# Fitting a minibinder to an insect glutaredoxin

An exposed phenylalanine, part of the Cys-Gly-Phe-Ser motif, marks our site on mitochondrial glutaredoxin-related protein 5 from Neoptera. Around it lie helices with nonpolar patches and loops carrying lysines.

Target sequence: MSGKLILRQLLRQGIVAQRMPMFKRFESATTASGATNFNKDTLKQLVNTNKVVIFMKGNPEAPKCGFSNAVVQILRMHGVQYDAHDVLQSDELRQSIKEFSDWPTIPQVYINGEFVGGCDILLQMHQSGDLIEELKKVGIESILLKEADNKDNTKAD

Starting minibinder, 64 residues: EPLYEELLKRASGKQRRMLEQMYRLFEENLERARRRGDEEKVRRIERNLRDFLEFFMEYPDDED

Structure prediction before any mutation:
């Protein structure tokens, strides 16, 4: 009920003269498993725990949506090691990571601590060859590049 | 692939576009592996594709 797309777009286009402040969440985030806070500093640490970090619905062995599954498959095709965070484990994480990236959907992909996009962007980067280049910049050689240059047969597709 | 074609009939919008793009990526990866004669990799990619398509049938996408 909340989040009608048409109403939100009208507000973004300045039909309302003043912009409402962001929703303020002064209380520390809580999770079912313990006191975990997903403030900006914590999220900055999370996105820097590995060269590639994603936020998805489910986990890589059991994705919970098709778009998250697609990201997992693309990373598998490149043979990339990454950290994955399941936003279904915490409503606060799900909302906070969207605010952190200023991106309204899951999944979200981070390379070297920088947000690169979601499923659509990762697909586009794969098809254009940009994903191979971005991975190379952070010291990751895609298995697809190895296969093009030599005869190495690895288990990642 | 019969499963893929069935899923295309049911999918729409962003979901359909993602399914079409992913299927093409799997087919390209299969073609590369077949050209190299890497039969083990072909079987792995075929299994990964089937798992992806079967998953797509089981989980309705939510709205973000």
């Amino acid at each position: 009920m909340s989040g009608k797309l048409i109403l939100r777009q009208l507000l973004r286009q300045g039909i309302v003269a003043q912009r409402m402040p962001m929703f303020k969440r002064f209380e520390s985030a809580t999770t079912a498993s313990g006191a975990t806070n997903f403030n900006k500093d914590t999220l900055k640490q999370l996105v820097n725990t590995n060269k590639v970090v994603i936020f998805m619905k489910g986990n890589p062995e059991a994705p919970k949506c098709g778009f998250s599954n697609a990201v997992v498959q693309i990373l598998r095709m490149h043979g990339v090691q990454y950290d994955a965070h399941d936003v279904l484990q915490s409503d606060e994480l799900r909302q906070s990571i969207k605010e952190f990236s200023d991106w309204p959907t899951i999944p979200q992909v981070y390379i070297n601590g920088e947000f690169v996009g979601g499923c659509d962007i990762l697909l586009q980067m794969h098809q254009s060859g940009d994903l191979i280049e971005e991975l190379k910049k952070v010291g990751i050689e895609s298995i697809l590049l190895k296969e093009a240059d030599n005869k190495d047969n690895t288990k990642a597709d | 692939e019969p499963l893929y074609e069935e899923l295309l009939k049911r999918a729409s919008g962003k979901q359909r576009r993602m399914l079409e793009q992913m299927y093409r990526l799997f087919e390209e990866n299969l073609e590369r592996a077949r050209r190299r004669g890497d039969e083990e990799k072909v079987r792995r990619i075929e299994r990964n594709l089937r798992d992806f398509l079967e998953f797509f049938m089981e989980y309705p996408d939510d709205e973000d």

The binder lays helices 2 and 3 across the target surface around F67, A70 and M77, while its acidic tail reaches target K57 and K98. All structures here are computed, and every change in binding is a model's judgment of the interface rather than a measurement.

Each mutant carries one or more swaps in the binder and is compared with the template, the best design so far.

## 1. Position 52

Swapping F to N at position 52 is predicted to be very harmful. In the template, this helix 3 ring rests against target N69, A70 and Q73. The mutant cannot be placed reliably on the target, so its contacts are unknown. A small polar amide probably cannot replace the ring's broad packing surface.

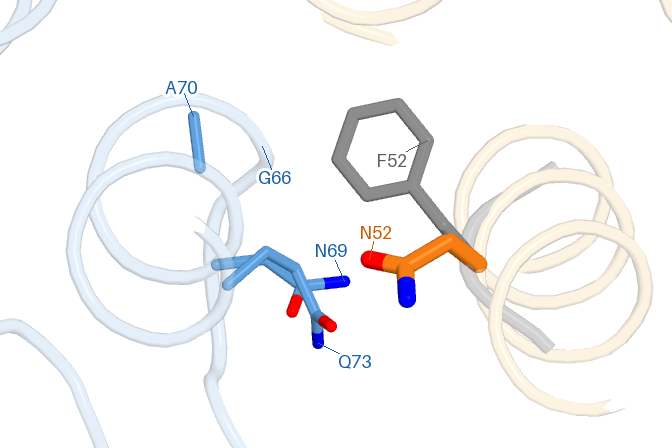
F to N at position 52, laid onto the template's pose, with the old side chain gray, the new one orange and target G66, N69, A70 and Q73 blue. Here and below, any dashes link polar atoms that lie close in one sampled model; the text follows the consensus of the predictions, so the two can differ.

## 2. Position 26

F to N at position 26 is predicted to be severely harmful. From helix 2, F26 covers target Q73 and M77, whereas asparagine only grazes M77. Binder N48 also stops packing against target R76, although binder F56 gains target G66. The likely cost is lost nonpolar cover for the methionine.

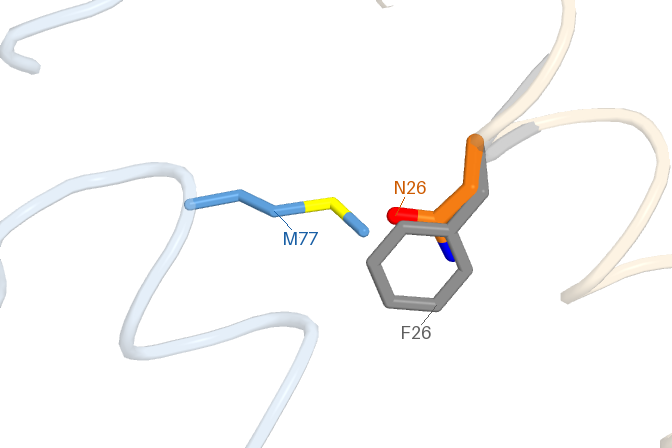
F to N at position 26 beside target M77, with the template laid onto the new pose.

## 3. Positions 25, 45 and 55

This mutant combines L to T at position 25, I to P at position 45 and F to Y at position 55, and is predicted to be very harmful. T25 keeps leucine's partners, target M77 and H126. F55 lay along target P63, K64, C65 and N69; Y55 instead meets target A62 and P63 and hydrogen-bonds to the backbone of target E61. Position 45 has no lasting contact either way, but proline could disrupt helix 3. The swaps' effects cannot be separated.

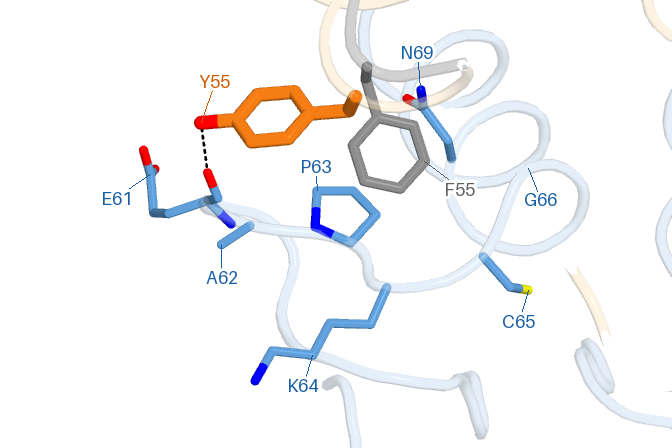
F to Y at position 55, with target E61 through G66 and N69.

## 4. Positions 26, 52 and 61

Together, F to D at position 26, F to Y at position 52 and D to T at position 61 are predicted to be highly harmful. The two rings covered target N69, A70, Q73 and M77, and the tail's D61 touched target F67. No dependable binding arrangement emerges for the mutant. A charge beside the target's methionine is one plausible problem.

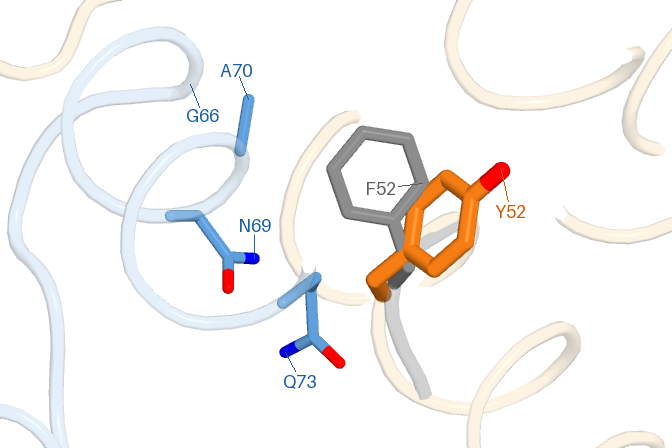
F to Y at position 52, laid onto the template's pose near target N69, A70 and Q73.

## 5. Positions 21, 36 and 48

Now take Q to Y at position 21, R to Y at position 36 and N to Y at position 48, a set predicted to be very harmful. Y21 keeps target L123 and adds Q127. Y36 stays against target E147 and gains a hydrogen bond to its backbone. Y48 still touches target R76 but loses the hydrogen bond to it. These contacts do not readily explain so large a drop.

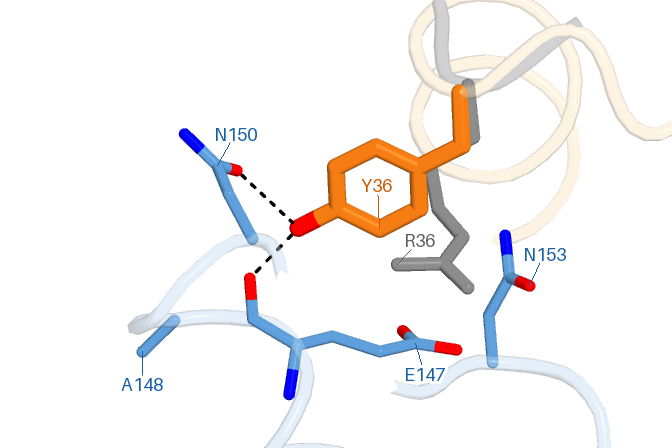
R to Y at position 36 near target E147 and A148, with the template laid onto the new pose.

## 6. Position 26

F to L at position 26 is predicted to be harmful. Leucine holds on to target M77 but gives up Q73. The penalty is smaller than with asparagine, suggesting that nonpolar character does part of the job and the ring's reach does the rest.

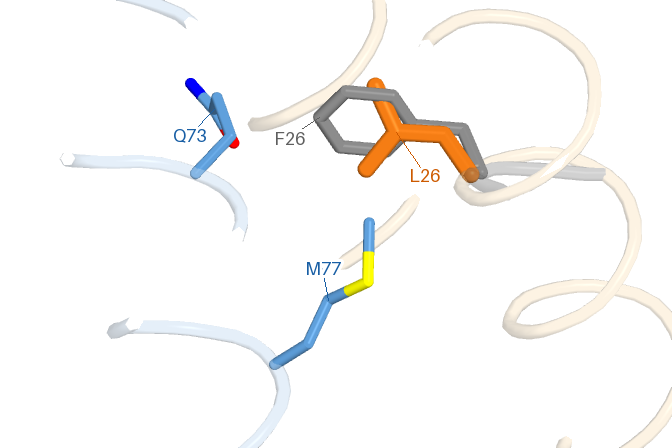
F to L at position 26 near target Q73 and M77, with the template laid onto the new pose.

## 7. Positions 21, 22 and 36

Changing Q to K at position 21, M to V at position 22 and R to A at position 36 is predicted to be strongly harmful. Binder M22 reached among target A70, Q73, I74 and L123; the shorter, branched valine only skims A70 and L123. K21 retains target L123, A36 lets go of target E147, and the binder shifts. An underfilled nonpolar patch may contribute, though valine is not tested alone.

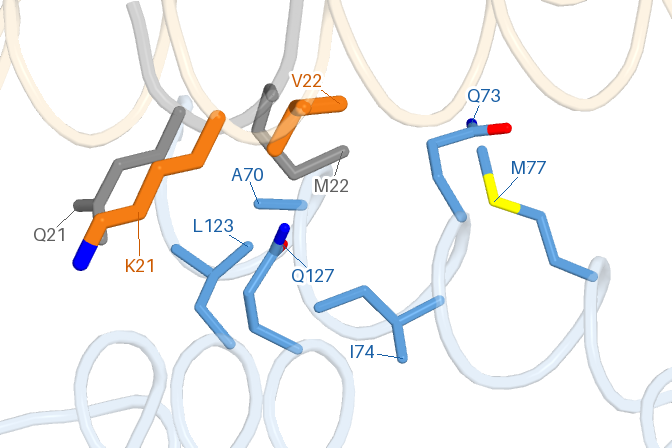
M to V at position 22 and Q to K at position 21, with target A70, Q73, I74 and L123.

## 8. Position 55

F to N at position 55 is predicted to be helpful. Where the ring leaned on target P63, K64, C65 and N69, asparagine hydrogen-bonds to the P63 backbone and to N69, against which it still packs. Binder D64 also settles against target K98. A compact amide, able to donate and accept hydrogen bonds, seems to suit this polar loop edge. This mutant becomes the template.

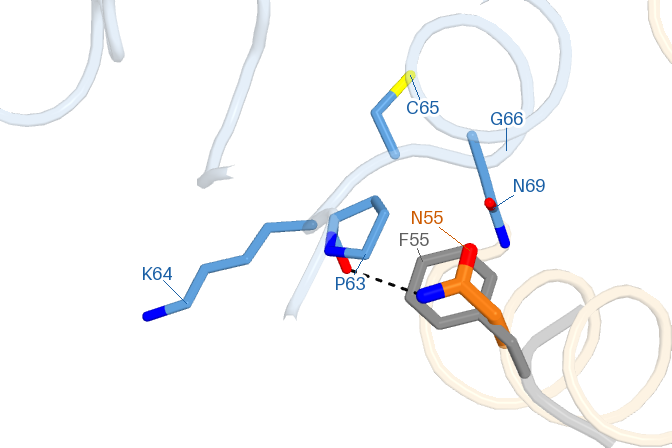
F to N at position 55, with target P63 through G66 and N69.

## 9. Positions 21, 38 and 55

The combination of Q to L at position 21, D to T at position 38 and N to D at position 55 is predicted to be harmful. L21 keeps target L123 but loses the hydrogen bond Q21 makes to target Q127 in this template. Loop position 38 stays off the interface. D55 loses the hydrogen bonds to target P63 and N69, perhaps because a carboxylate cannot act as a donor.

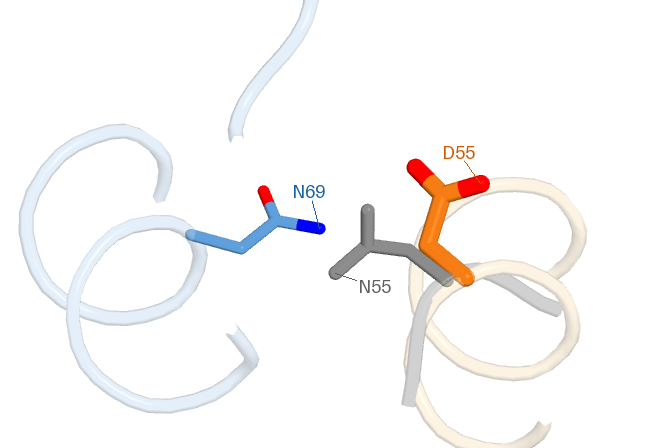
N to D at position 55 beside target N69, with the template laid onto the new pose.

## 10. Position 48

N to D at position 48 is predicted to be harmless, with no clear gain. On helix 3, a hydrogen bond to target R76 becomes a salt bridge. Surface charges must shed water to pair, which may cancel the added attraction. The template keeps N48.

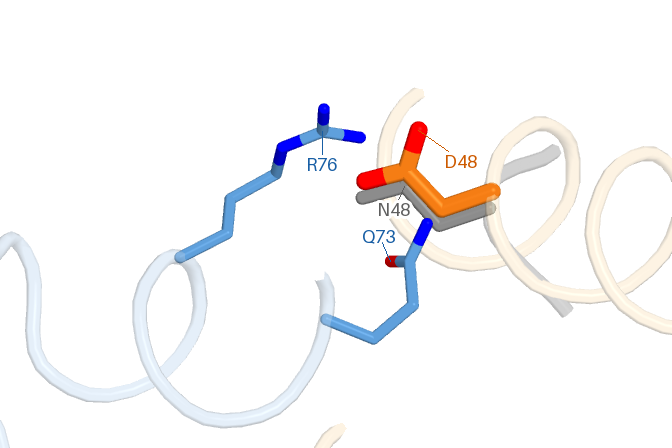
N to D at position 48, with target Q73 and R76.

## 11. Positions 15, 25 and 59

Making Q to N at position 15, L to M at position 25 and Y to I at position 59 together is predicted to be neutral. N15 stays on target F67, M25 trades target Q127 for I74, and I59 moves from target K64 to C65 and F67. The binder shifts, losing N55's hydrogen bonds while its M57 gains a backbone hydrogen bond with target G66. Gains apparently offset losses, and the template stands.

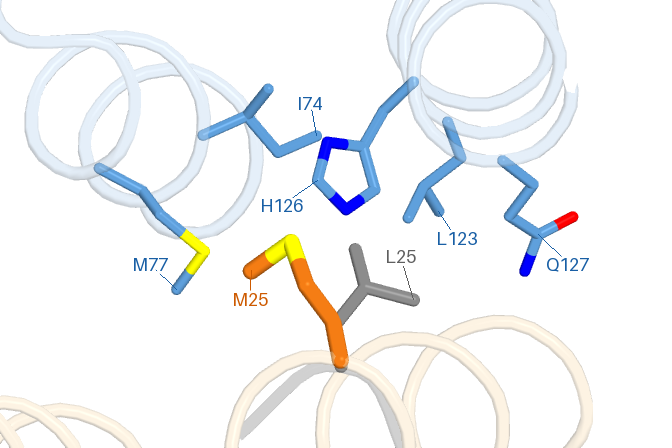
L to M at position 25, with target I74, M77, H126 and Q127.

## 12. Positions 15, 26 and 55

A mutant with Q to L at position 15, F to V at position 26 and N to T at position 55 is predicted to be very harmful. L15 still meets target F67. T55 keeps the hydrogen bond to target N69 but not the one to P63. V26 loses target Q73 and scarcely reaches M77. That echoes the single swaps at position 26, making valine a likely contributor.

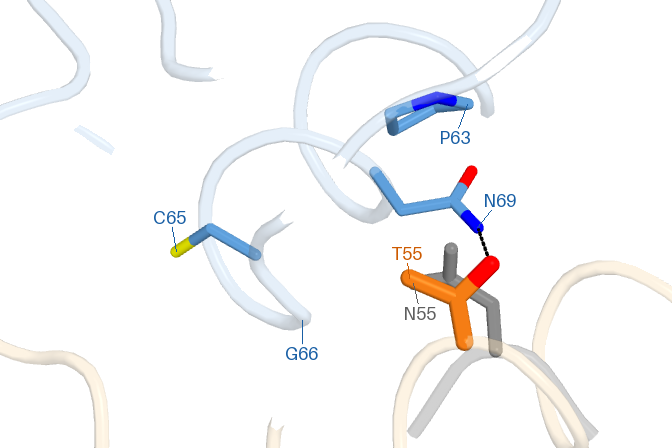
N to T at position 55, with target P63, C65, G66 and N69.

## 13. Positions 24, 25 and 38

R to A at position 24, L to F at position 25 and D to L at position 38 are jointly predicted to be harmless. Positions 24 and 38 make at most glancing contact. F25 adds target Q73 and I74, keeps M77 and H126, and drops Q127, while binder F26 loses target M77. The neighboring rings may simply redistribute the same surface. These swaps are not kept.

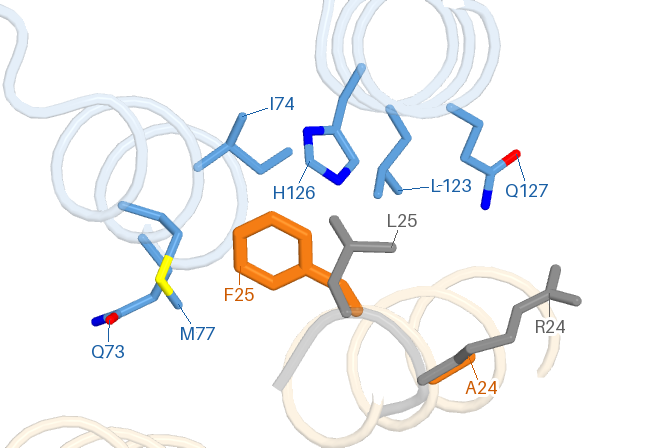
L to F at position 25 and R to A at position 24, with target Q73, I74, M77, H126 and Q127.

## 14. Positions 14, 21 and 24

On helix 2, the trio of K to F at position 14, Q to M at position 21 and R to H at position 24 is predicted to be harmful. F14 keeps target F67 and adds D120, but binder M18 loses target G66. M21 touches target L123 and Q127 without glutamine's hydrogen bond, and H24 loses a faint contact with Q127. The contacts do not single out a cause.

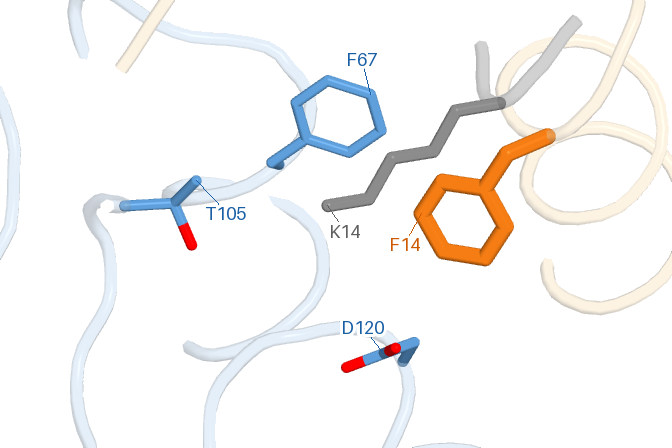
K to F at position 14, with target F67, T105 and D120.

## 15. Positions 48, 57 and 61

Together, N to D at position 48, M to R at position 57 and D to G at position 61 are predicted to be helpful. D48 again forms a salt bridge with target R76, and position 57 has no lasting contact before or after. D61 brushed target K57 and F67; G61 brushes C65, G66 and F67. Binder Y59 gains a backbone-to-backbone hydrogen bond with target G66, possibly allowed by glycine's flexibility. Since D48 alone was neutral, the benefit probably involves the other swaps. This mutant becomes the template.

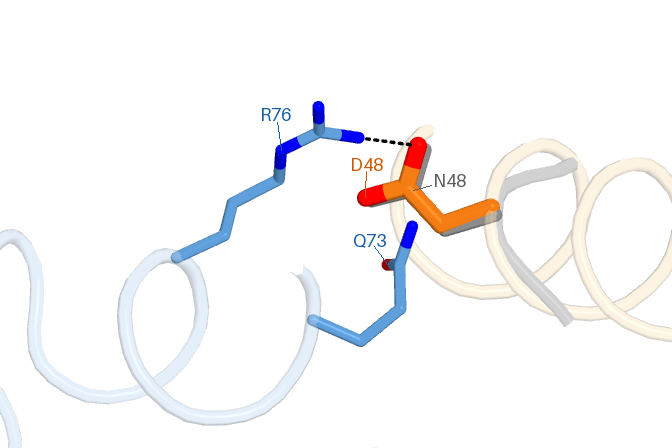
N to D at position 48 in the triple mutant, with target Q73 and R76.

## 16. Position 52

Swapping F to V at position 52 is predicted to be harmful. The ring covers target N69 and A70 in this template, while valine touches only Q73. Taken with the asparagine mutant, this suggests that the position needs size as well as nonpolar character.

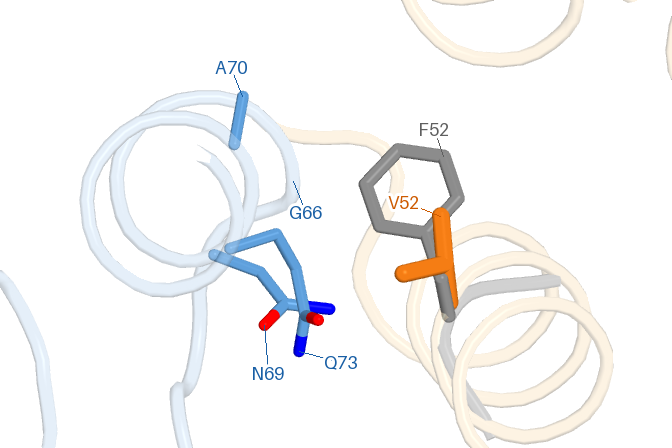
F to V at position 52, with target G66, N69, A70 and Q73.

## 17. Position 63

In the tail, E to L at position 63 is predicted to be harmless. Glutamate only brushed target F67, T105 and I106, whereas leucine rests against F67. A nonpolar contact from a potentially mobile tail may be worth little. The template is unchanged.

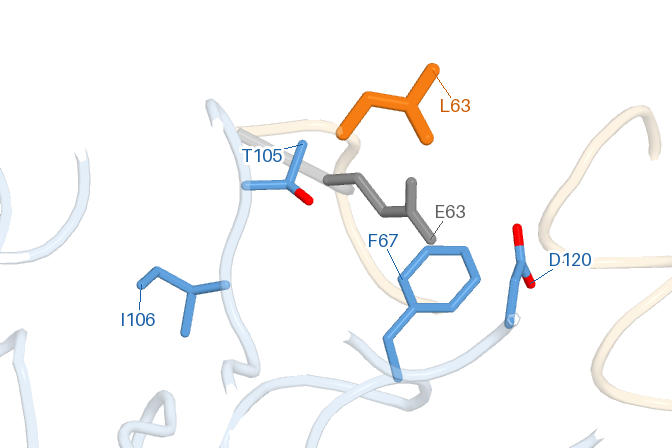
E to L at position 63, with target F67, T105, I106 and D120.

## 18. Position 41

K to H at position 41 is predicted to make no appreciable difference. This helix 3 position loses its salt bridge with target E147, but binder R32 forms one instead, which may compensate. The template keeps K41.

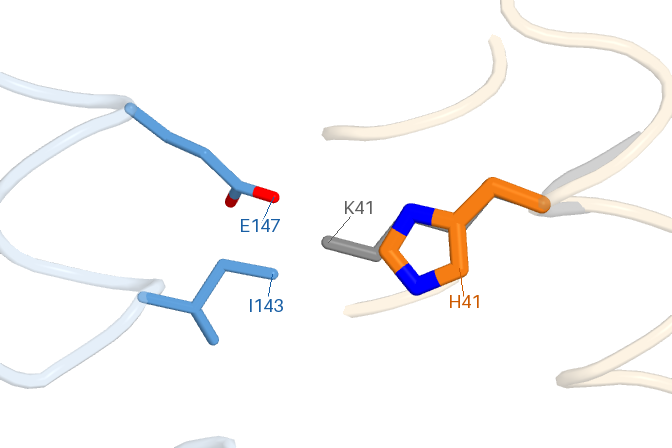
K to H at position 41, with target I143 and E147.

## What this target wants

The best design is mutant 15, predicted to bind far better than the start. It carries F to N at position 55, N to D at position 48, M to R at position 57 and D to G at position 61.

Final sequence: EPLYEELLKRASGKQRRMLEQMYRLFEENLERARRRGDEEKVRRIERDLRDFLENFREYPGDED

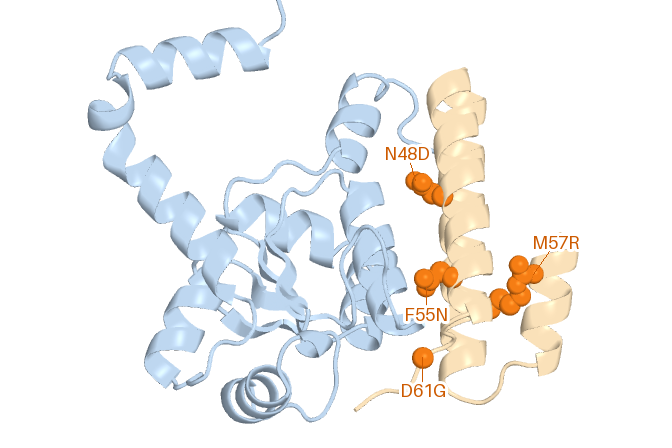
The final complex, with the target pale blue, the binder pale orange and side chains that differ from the start as orange spheres.

The predictions favor a nonpolar center with phenylalanine at binder positions 26 and 52, covering target Q73 and M77, and N69 and A70, respectively. Binder M18, M22 and L25 fill out this surface, while K14 and Q15 lie against target F67. Position 25 accepts methionine or phenylalanine in the combinations tried. A long side chain at position 22 appears preferable, though that evidence comes from a triple mutant.

At the rim, the predictions favor matched polar groups, most clearly asparagine at position 55 for target P63 and N69. The best design also pairs D48 with target R76, the Y59 backbone with target G66, K41 with target E147, and its acidic tail with target K57, R94 and K98.

The predictions argue against shrinking either central ring or replacing it with a polar side chain. Less certainly, they disfavor proline in helix 3 and aspartate at position 55. An extra salt bridge or nonpolar contact at the edge does not by itself ensure better predicted binding.